The target is an archaeal DUF4258 domain-containing protein: MRNIIFEIIDKTGRKIHLSKERWGKHIRLLHPEIIKPEEVAEVLKKPEIINESDRGENVRWYYKYDKRRKEYFKVSVKYLNGTGYVITAHYTRKIE

The starting binder is a nanobody, numbered sequentially along its chain: EVQLVESGGGLVQPGGSLRLSCAASGRTDDIDFMGWYRQAPGKGRELVAGIEVFEGSTGYADSVKGRFTISRDNAKNTLYLQMNSLRPEDTAVYYCAFRGLGSYSGGPEFIDYWGQGTLVTVSS

The two are predicted to dock like this:
């Protein structure tokens, strides 16, 4: 049984999950301004931009603008065999 | 396999500076996170600073923000931690730590590769 906070279908019809370890041992520690995992899920379901990473095989970046912060909420996803998992999430002013 | 070797630790007075280095060897092309952790005697390891490799973002523990700077030199495959304005509570063994994408298999550990550590002692 996997330790998963959520598993959702993203805008492109693909399954993506966020593990408890990625959330608790990484995202919450490194990016404490991201408080709710539901915010990560919403970006994956309704992104404004999806780009392929030029720095990692099968890595995609999902972006949604946050008007209050004047920054994009960026979620990074690795895909393996048609399913994906969240690598990290953070706010940025830069779309890559 | 990735092998990590830290250097640069030592004894320093409060207010002083040190620069830690972490030399990495082996296959680093699937590494998605590089960071520094520290462990004071009798305590668990805690995150100090990290780089998210694909994203290019950095993060710091609140206790070190503004005093410590993480950086890397891709050409030399080396991770650095510049530590300024050191305090006695920064005394710890500092560890270089890397996470690989291929280790997603659902294990409980976030970090895949650890160095052996370098001791930093901040004392008068």
């Amino acid at each position: 049984m996997r330790n998963i906070i959520f598993e959702i279908i993203d805008k492109t019809g693909r399954k993506i999950h966020l593990s408890k370890e990625r959330w608790g041992k990484h995202i919450r520690l490194l990016h404490p301004e991201i408080i709710k995992p539901e915010e990560v899920a919403e970006v994956l379901k309704k992104p404004e931009i999806i780009n392929e990473s030029d720095r990692g095989e099968n890595v995609r970046w999902y972006y949604k603008y946050d008007k209050r912060r004047k920054e994009y909420f960026k979620v990074s996803v690795k895909y393996l065999n048609g399913t994906g998992y969240v690598i990290t999430a953070h706010y940025t002013r830069k779309i890559e | 396999e990735v092998q990590l070797v830290e250097s640069g630790g030592g004894l320093v007075q409060p207010g002083g500076s040190l620069r830690l280095s972490c030399a990495a060897s082996g296959r680093t092309d699937d590494i998605d996170f590089m960071g520094w952790y520290r462990q004071a005697p009798g305590k668990g390891r805690e995150l100090v600073a990290g780089i998210e490799v694909f994203e290019g973002s950095t993060g710091y523990a609140d206790s070190v923000k503004g005093r410590f700077t993480i950086s890397r030199d891709n050409a030399k495959n080396t991770l650095y931690l510049q530590m300024n304005s050191l305090r006695p509570e920064d005394t710890a063994v500092y560890y270089c730590a890397f996470r690989g994408l291929g280790s997603y298999s659902g294990g409980p550990e976030f970090i895949d590769y650890w160095g052996q550590g370098t001791l930093v002692t901040v004392s008068s």

All structures and effects described here come from computer modelling and, however plausible, have not been checked by experiment.

Does changing the binder's E to S at position 55, in CDR2, reduce binding to the target?

Yes, predicted binding falls sharply against the template, the best design so far. E55 hydrogen bonds to the target's S76 and rests against its T88 and H90. With serine, the model finds no reliable pose, perhaps because the side chain is too short to reach this strand surface.

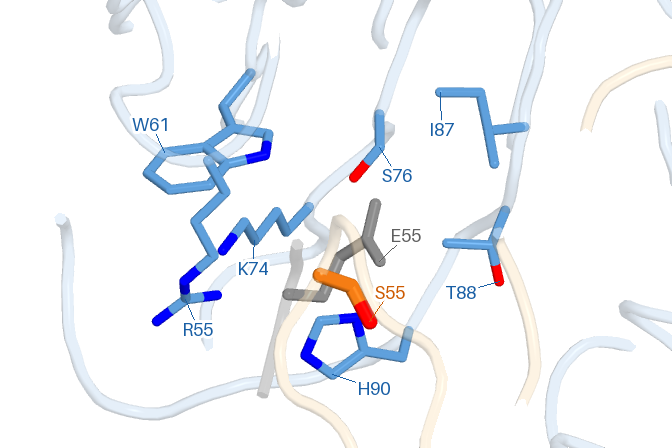
E to S at position 55 near the target's S76, T88 and H90, with the old side chain gray, the new one orange and target residues blue. Only one of the repeated predictions is pictured each time, with dashes for its possible hydrogen bonds; only those that persist from model to model count as bonds in the text.

Does the binder stick better with E to R at position 55, L to I at position 101 and P to G at position 108?

No, it is predicted to bind much worse, and its placement becomes uncertain. Besides reversing the charge beside the target's S76, this design alters CDR3, where L101 lies against the target's K78 and I87 and P108 grazes its E21. Any of these edits could be responsible, and none is kept.

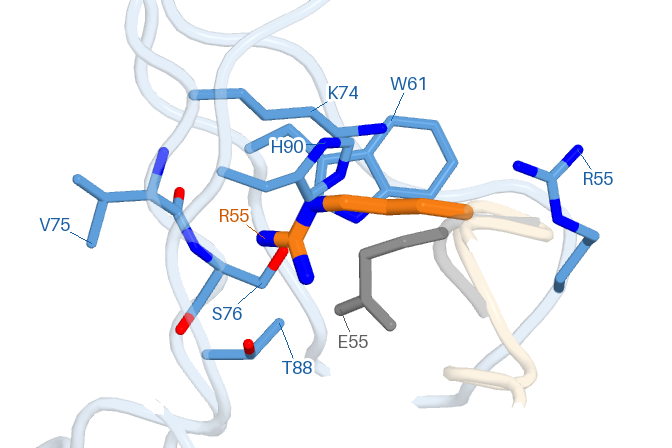
E to R at position 55, overlaid on the template's pose, near the target's K74, S76 and H90.

What is the effect of Y to P at position 104, in CDR3?

It is strongly unfavourable for predicted binding. Y104 hydrogen bonds to the target's H17 and lies against both H17 and Y85. Proline has neither the aromatic ring nor the hydroxyl, and it restricts the backbone. Either difference might explain why no dependable pose emerges.

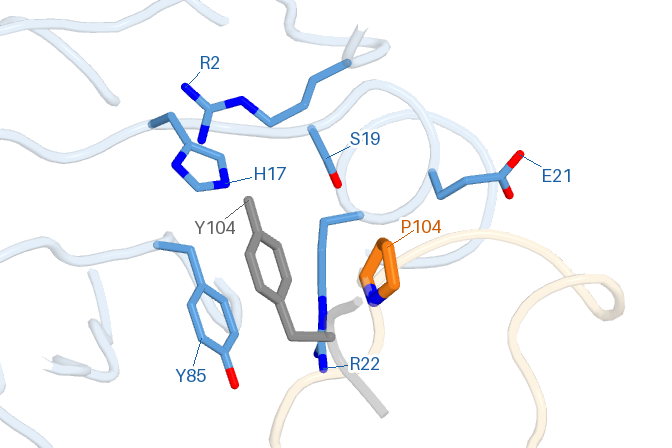
Y to P at position 104, superimposed on the template's pose, near the target's H17 and Y85.

Does E to S at position 52, in CDR2, damage binding?

It does; modelled binding suffers badly. E52 hydrogen bonds to the target's H26, H31 and T88 and also touches its L30. A carboxylate can accept hydrogen bonds from several directions, whereas serine probably cannot span these partners. The design has no convincing docked position.

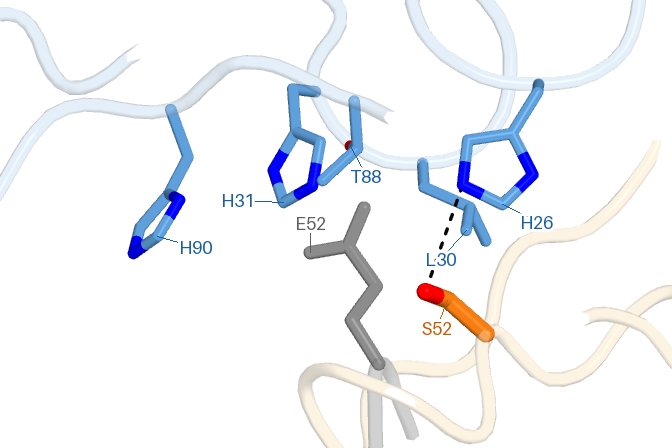
E to S at position 52, with the target's H26, L30, H31 and T88.

Is D to G at position 32, in CDR1, an improvement or a regression?

A large regression in predicted binding. D32 forms a salt bridge with the target's R22, and the glycine design cannot be placed with confidence. Glycine removes the charge and may also loosen the loop, so the bridge need not be the whole explanation.

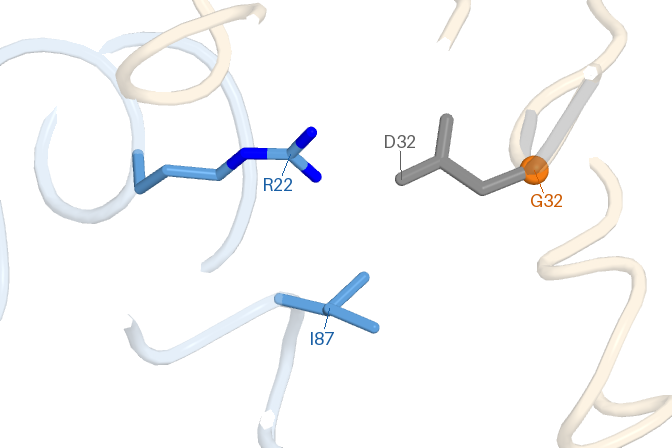
D to G at position 32, laid over the template's pose, near the target's R22 and I87.

Should F to T at position 54, in CDR2, count as a gain in binding?

No, it is expected to lose binding. F54 sits against the target's loop residues R55 and G56, with a backbone hydrogen bond to R55. Threonine leaves the pose in doubt, possibly because it offers less nonpolar surface. The starting design remains the template.

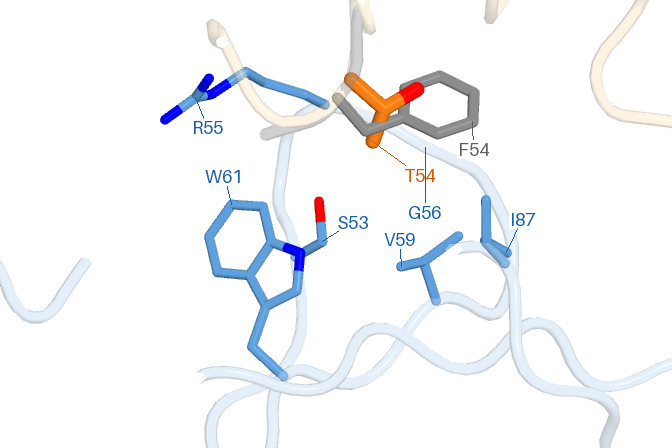
F to T at position 54, beside the target's R55, G56, V59 and W61.

Do F to L at position 33, F to I at position 54 and F to E at position 110 together reduce binding?

No, they increase predicted binding, and this design becomes the template. In CDR1, L33 keeps phenylalanine's contact with the target's H26 but not with its L30. I54 preserves the old contacts with the target's R55 and G56. In CDR3, F110 lies against the target's R22, K25 and H26, whereas E110 only brushes its E21.

Elsewhere, the binder's Y60 gains a backbone hydrogen bond to the target's L30, D62 meets the target's P32, and R99 hydrogen bonds to the target's H26, while D32 loses its salt bridge. No single edit can be credited.

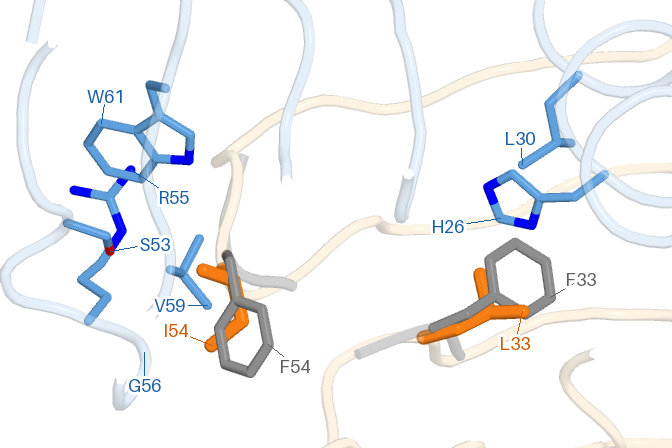
F to I at position 54 and F to L at position 33, with the target's H26, L30, R55 and G56.

Does I to D at position 54 help the binder hold on to the target?

No, it makes modelled binding worse. Aspartate trades isoleucine's packing and backbone hydrogen bond for a salt bridge with the target's R55. The binder shifts and picks up other salt bridges, but its E55 leaves the target's S76 and its framework residue L47 leaves the target's L30. Along with the threonine result, this suggests that position 54 prefers a hydrophobic side chain.

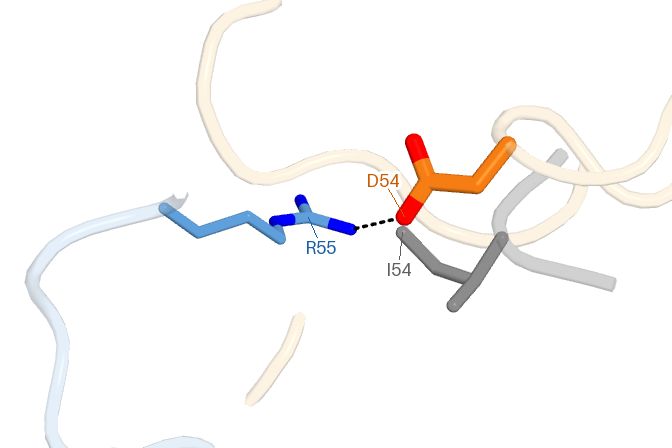
I to D at position 54 beside the target's R55, with the old binder aligned to the new pose.

How does G to W at position 50, in CDR2, affect binding?

Unfavourably: predicted binding suffers. Glycine scarcely reaches the target's L30, and tryptophan packs against it. However, the binder's L47 loses that same leucine, and its I54 and S57 lose packing with the target's R55 and H90, respectively. Despite some new contacts, the large ring seems to displace useful ones.

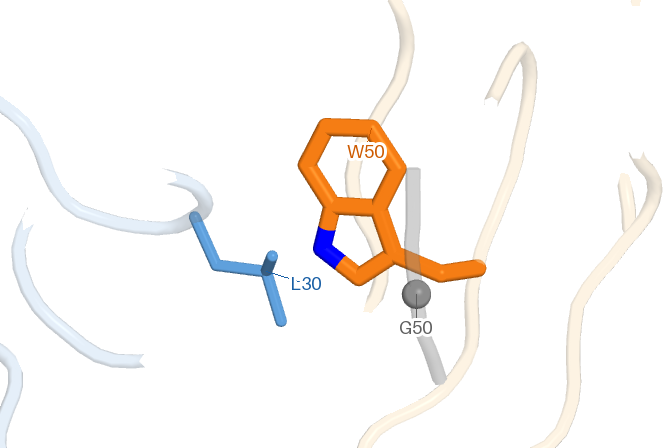
G to W at position 50, next to the target's L30.

Does R to K at position 99, in CDR3, harm binding?

It doesn't; computed binding is about stable, and the template stays. R99 hydrogen bonds to the target's H26 but sits near the like charge of its R22. Lysine makes no lasting target contact, so losing the bond and easing the repulsion may roughly cancel.

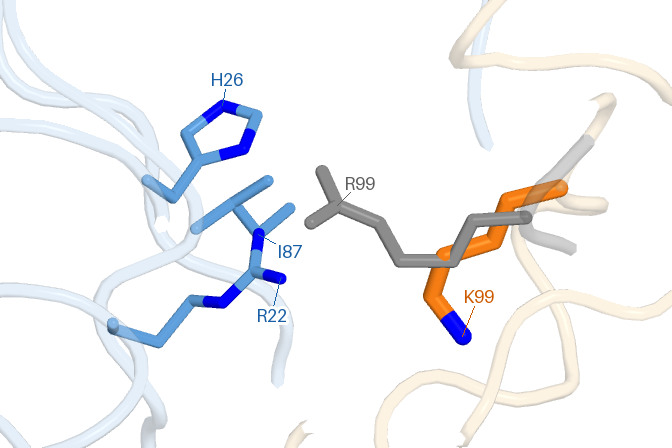
R to K at position 99, near the target's R22 and H26.

Is R to S at position 99 a step forward or back?

A large step back in predicted binding. Serine hydrogen bonds to the target's K25 instead of H26, and the binder moves. Its E52 loses hydrogen bonds to the target's H26 and H31, and its L47 loses the target's L30. Since lysine is tolerated, a sizeable side chain here may help support the interface.

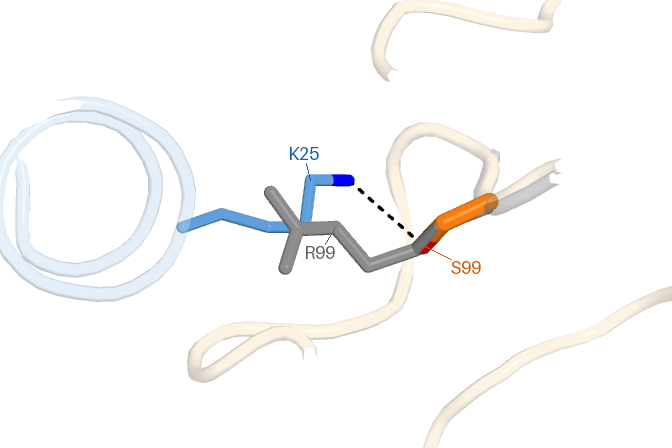
R to S at position 99 near the target's K25, with the old binder fitted onto the new pose.

Should T to I at position 28, in CDR1, be considered a gain-of-binding edit?

Yes, it gains predicted binding and joins the template. Neither side chain touches the target consistently, but the binder's D32 recovers its salt bridge with the target's R22. An indirect effect on loop shape is possible, though the contacts do not establish one.

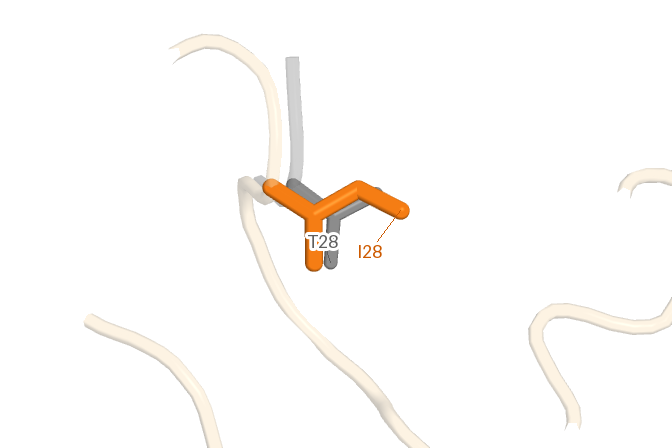
T to I at position 28, with no target residue close enough to show.

Does E to Y at position 52 weaken binding?

Yes, the model predicts a steep loss. Tyrosine leans against the target's H26 and L30 but gives up glutamate's hydrogen bonds to H26, H31 and T88. The pose changes, and the binder's L33 and L47 lose packing on that helix. With serine also faring badly, the site appears to need glutamate's combination of reach and hydrogen bonding.

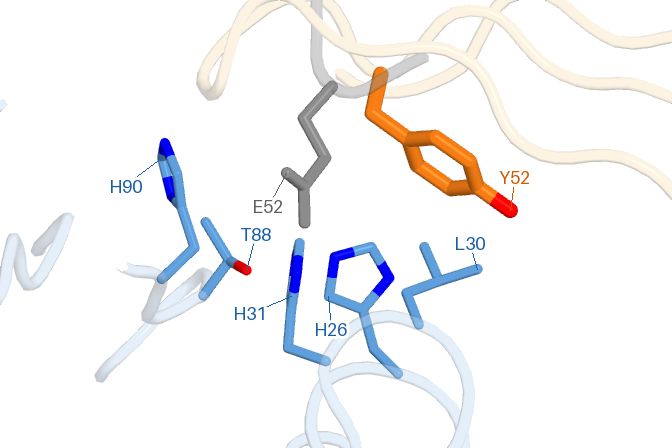
E to Y at position 52, among the target's H26, L30, H31 and T88.

Does D to S at position 29, in CDR1, make the binder stick better?

No, predicted binding stays roughly where it was, and the edit is not kept. Neither residue holds a steady contact with the target. The binder's Y104 lets go of the target's H17 and Y85 at little apparent cost, hinting that its earlier replacement by proline may have hurt through the backbone.

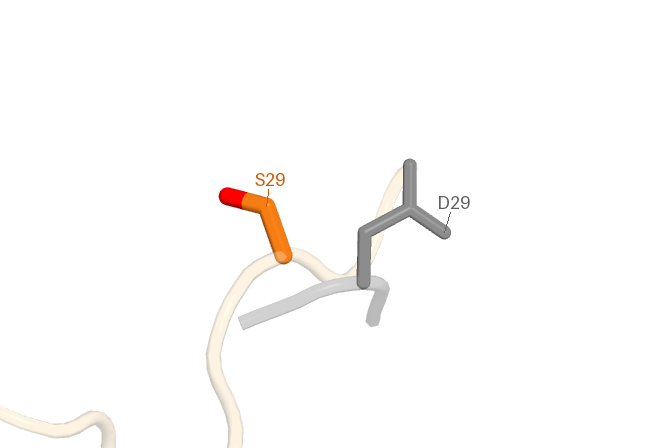
D to S at position 29, too far from the target for any of its residues to appear.

What does R to F at position 99 do to binding?

It is favourable: predicted binding improves, and the template takes the edit. Phenylalanine only skims the target's H26, giving up the hydrogen bond but also removing the positive charge near its R22. In the shifted pose, the binder's D30 forms a salt bridge with the target's K78, and its E52 and I54 gain packing with the target's L30 and W61, respectively. The binder's Y60, D62 and K65 lose their contacts. Given the lysine and serine results, bulk without charge seems to suit this position.

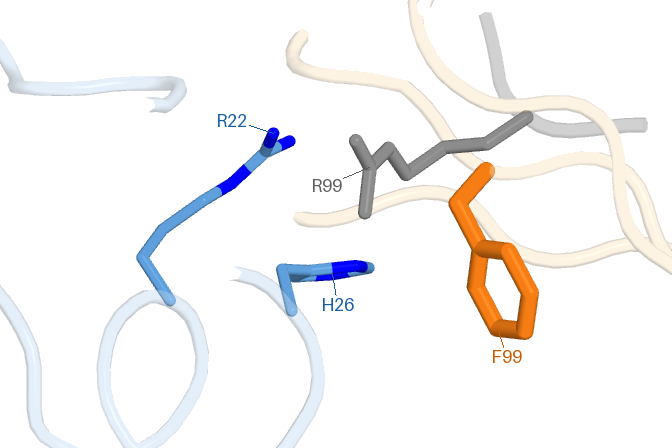
R to F at position 99, near the target's R22 and H26.

Does V to T at position 53, in CDR2, damage binding?

It does; modelled binding suffers greatly. Neither residue makes steady target contact, yet the binder's E52 loses its hydrogen bond to the target's H31, D30 loses its salt bridge and L47 loses the target's L30. New salt bridges from the binder's E55 do not compensate. Valine may support the loop from within, in a way that the more polar threonine cannot.

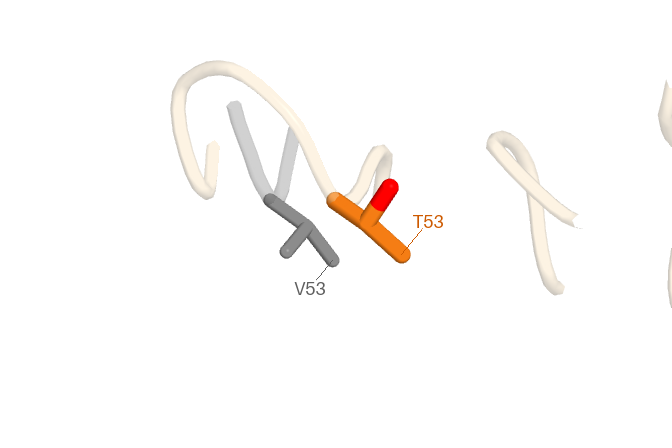
V to T at position 53, with no target residue near enough to be drawn.

The best design overall carries T to I at position 28, F to L at position 33, F to I at position 54, R to F at position 99 and F to E at position 110. It is predicted to bind far better than the start, with a confidently modelled interface.

Its sequence is: EVQLVESGGGLVQPGGSLRLSCAASGRIDDIDLMGWYRQAPGKGRELVAGIEVIEGSTGYADSVKGRFTISRDNAKNTLYLQMNSLRPEDTAVYYCAFFGLGSYSGGPEEIDYWGQGTLVTVSS

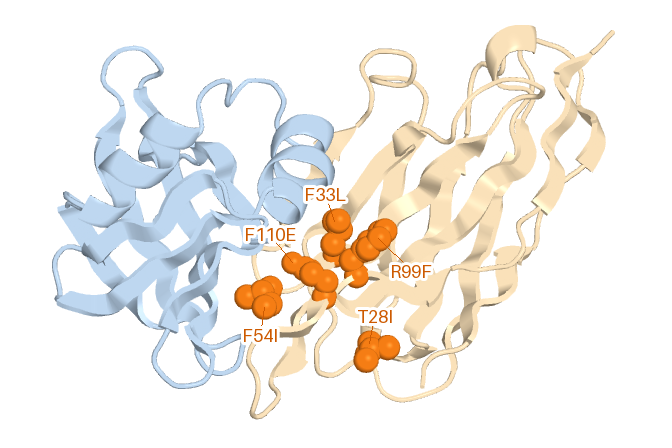
The final complex, with the target pale blue, the binder pale orange and side chains that differ from the start as orange spheres.

What does this target want from a binder?

The predictions favor a CDR2 with glutamate at position 52, hydrogen bonding to the target's H31 and T88, and glutamate at position 55, reaching its S76. Between them, they favor valine at position 53 and a hydrophobic residue at position 54, against the target's R55, G56, V59 and W61.

Around this core, the best model has the binder's L33 and L47 covering the target's helix near L30, and its L101 against the target's L80 and Y85. Acidic binder residues meet basic target ones, D30 pairing with K78, and D32 and E110 with R22, though not all these contacts are tested separately. Phenylalanine is preferred at position 99, and isoleucine at position 28 helps without steady target contact.

The predictions argue against replacing either CDR2 glutamate, polar residues at positions 53 and 54, tryptophan at 50, glycine at 32, serine at 99 and proline at 104. They also discourage adding a contact at the expense of the binder's E52 hydrogen bonds or its L47 packing.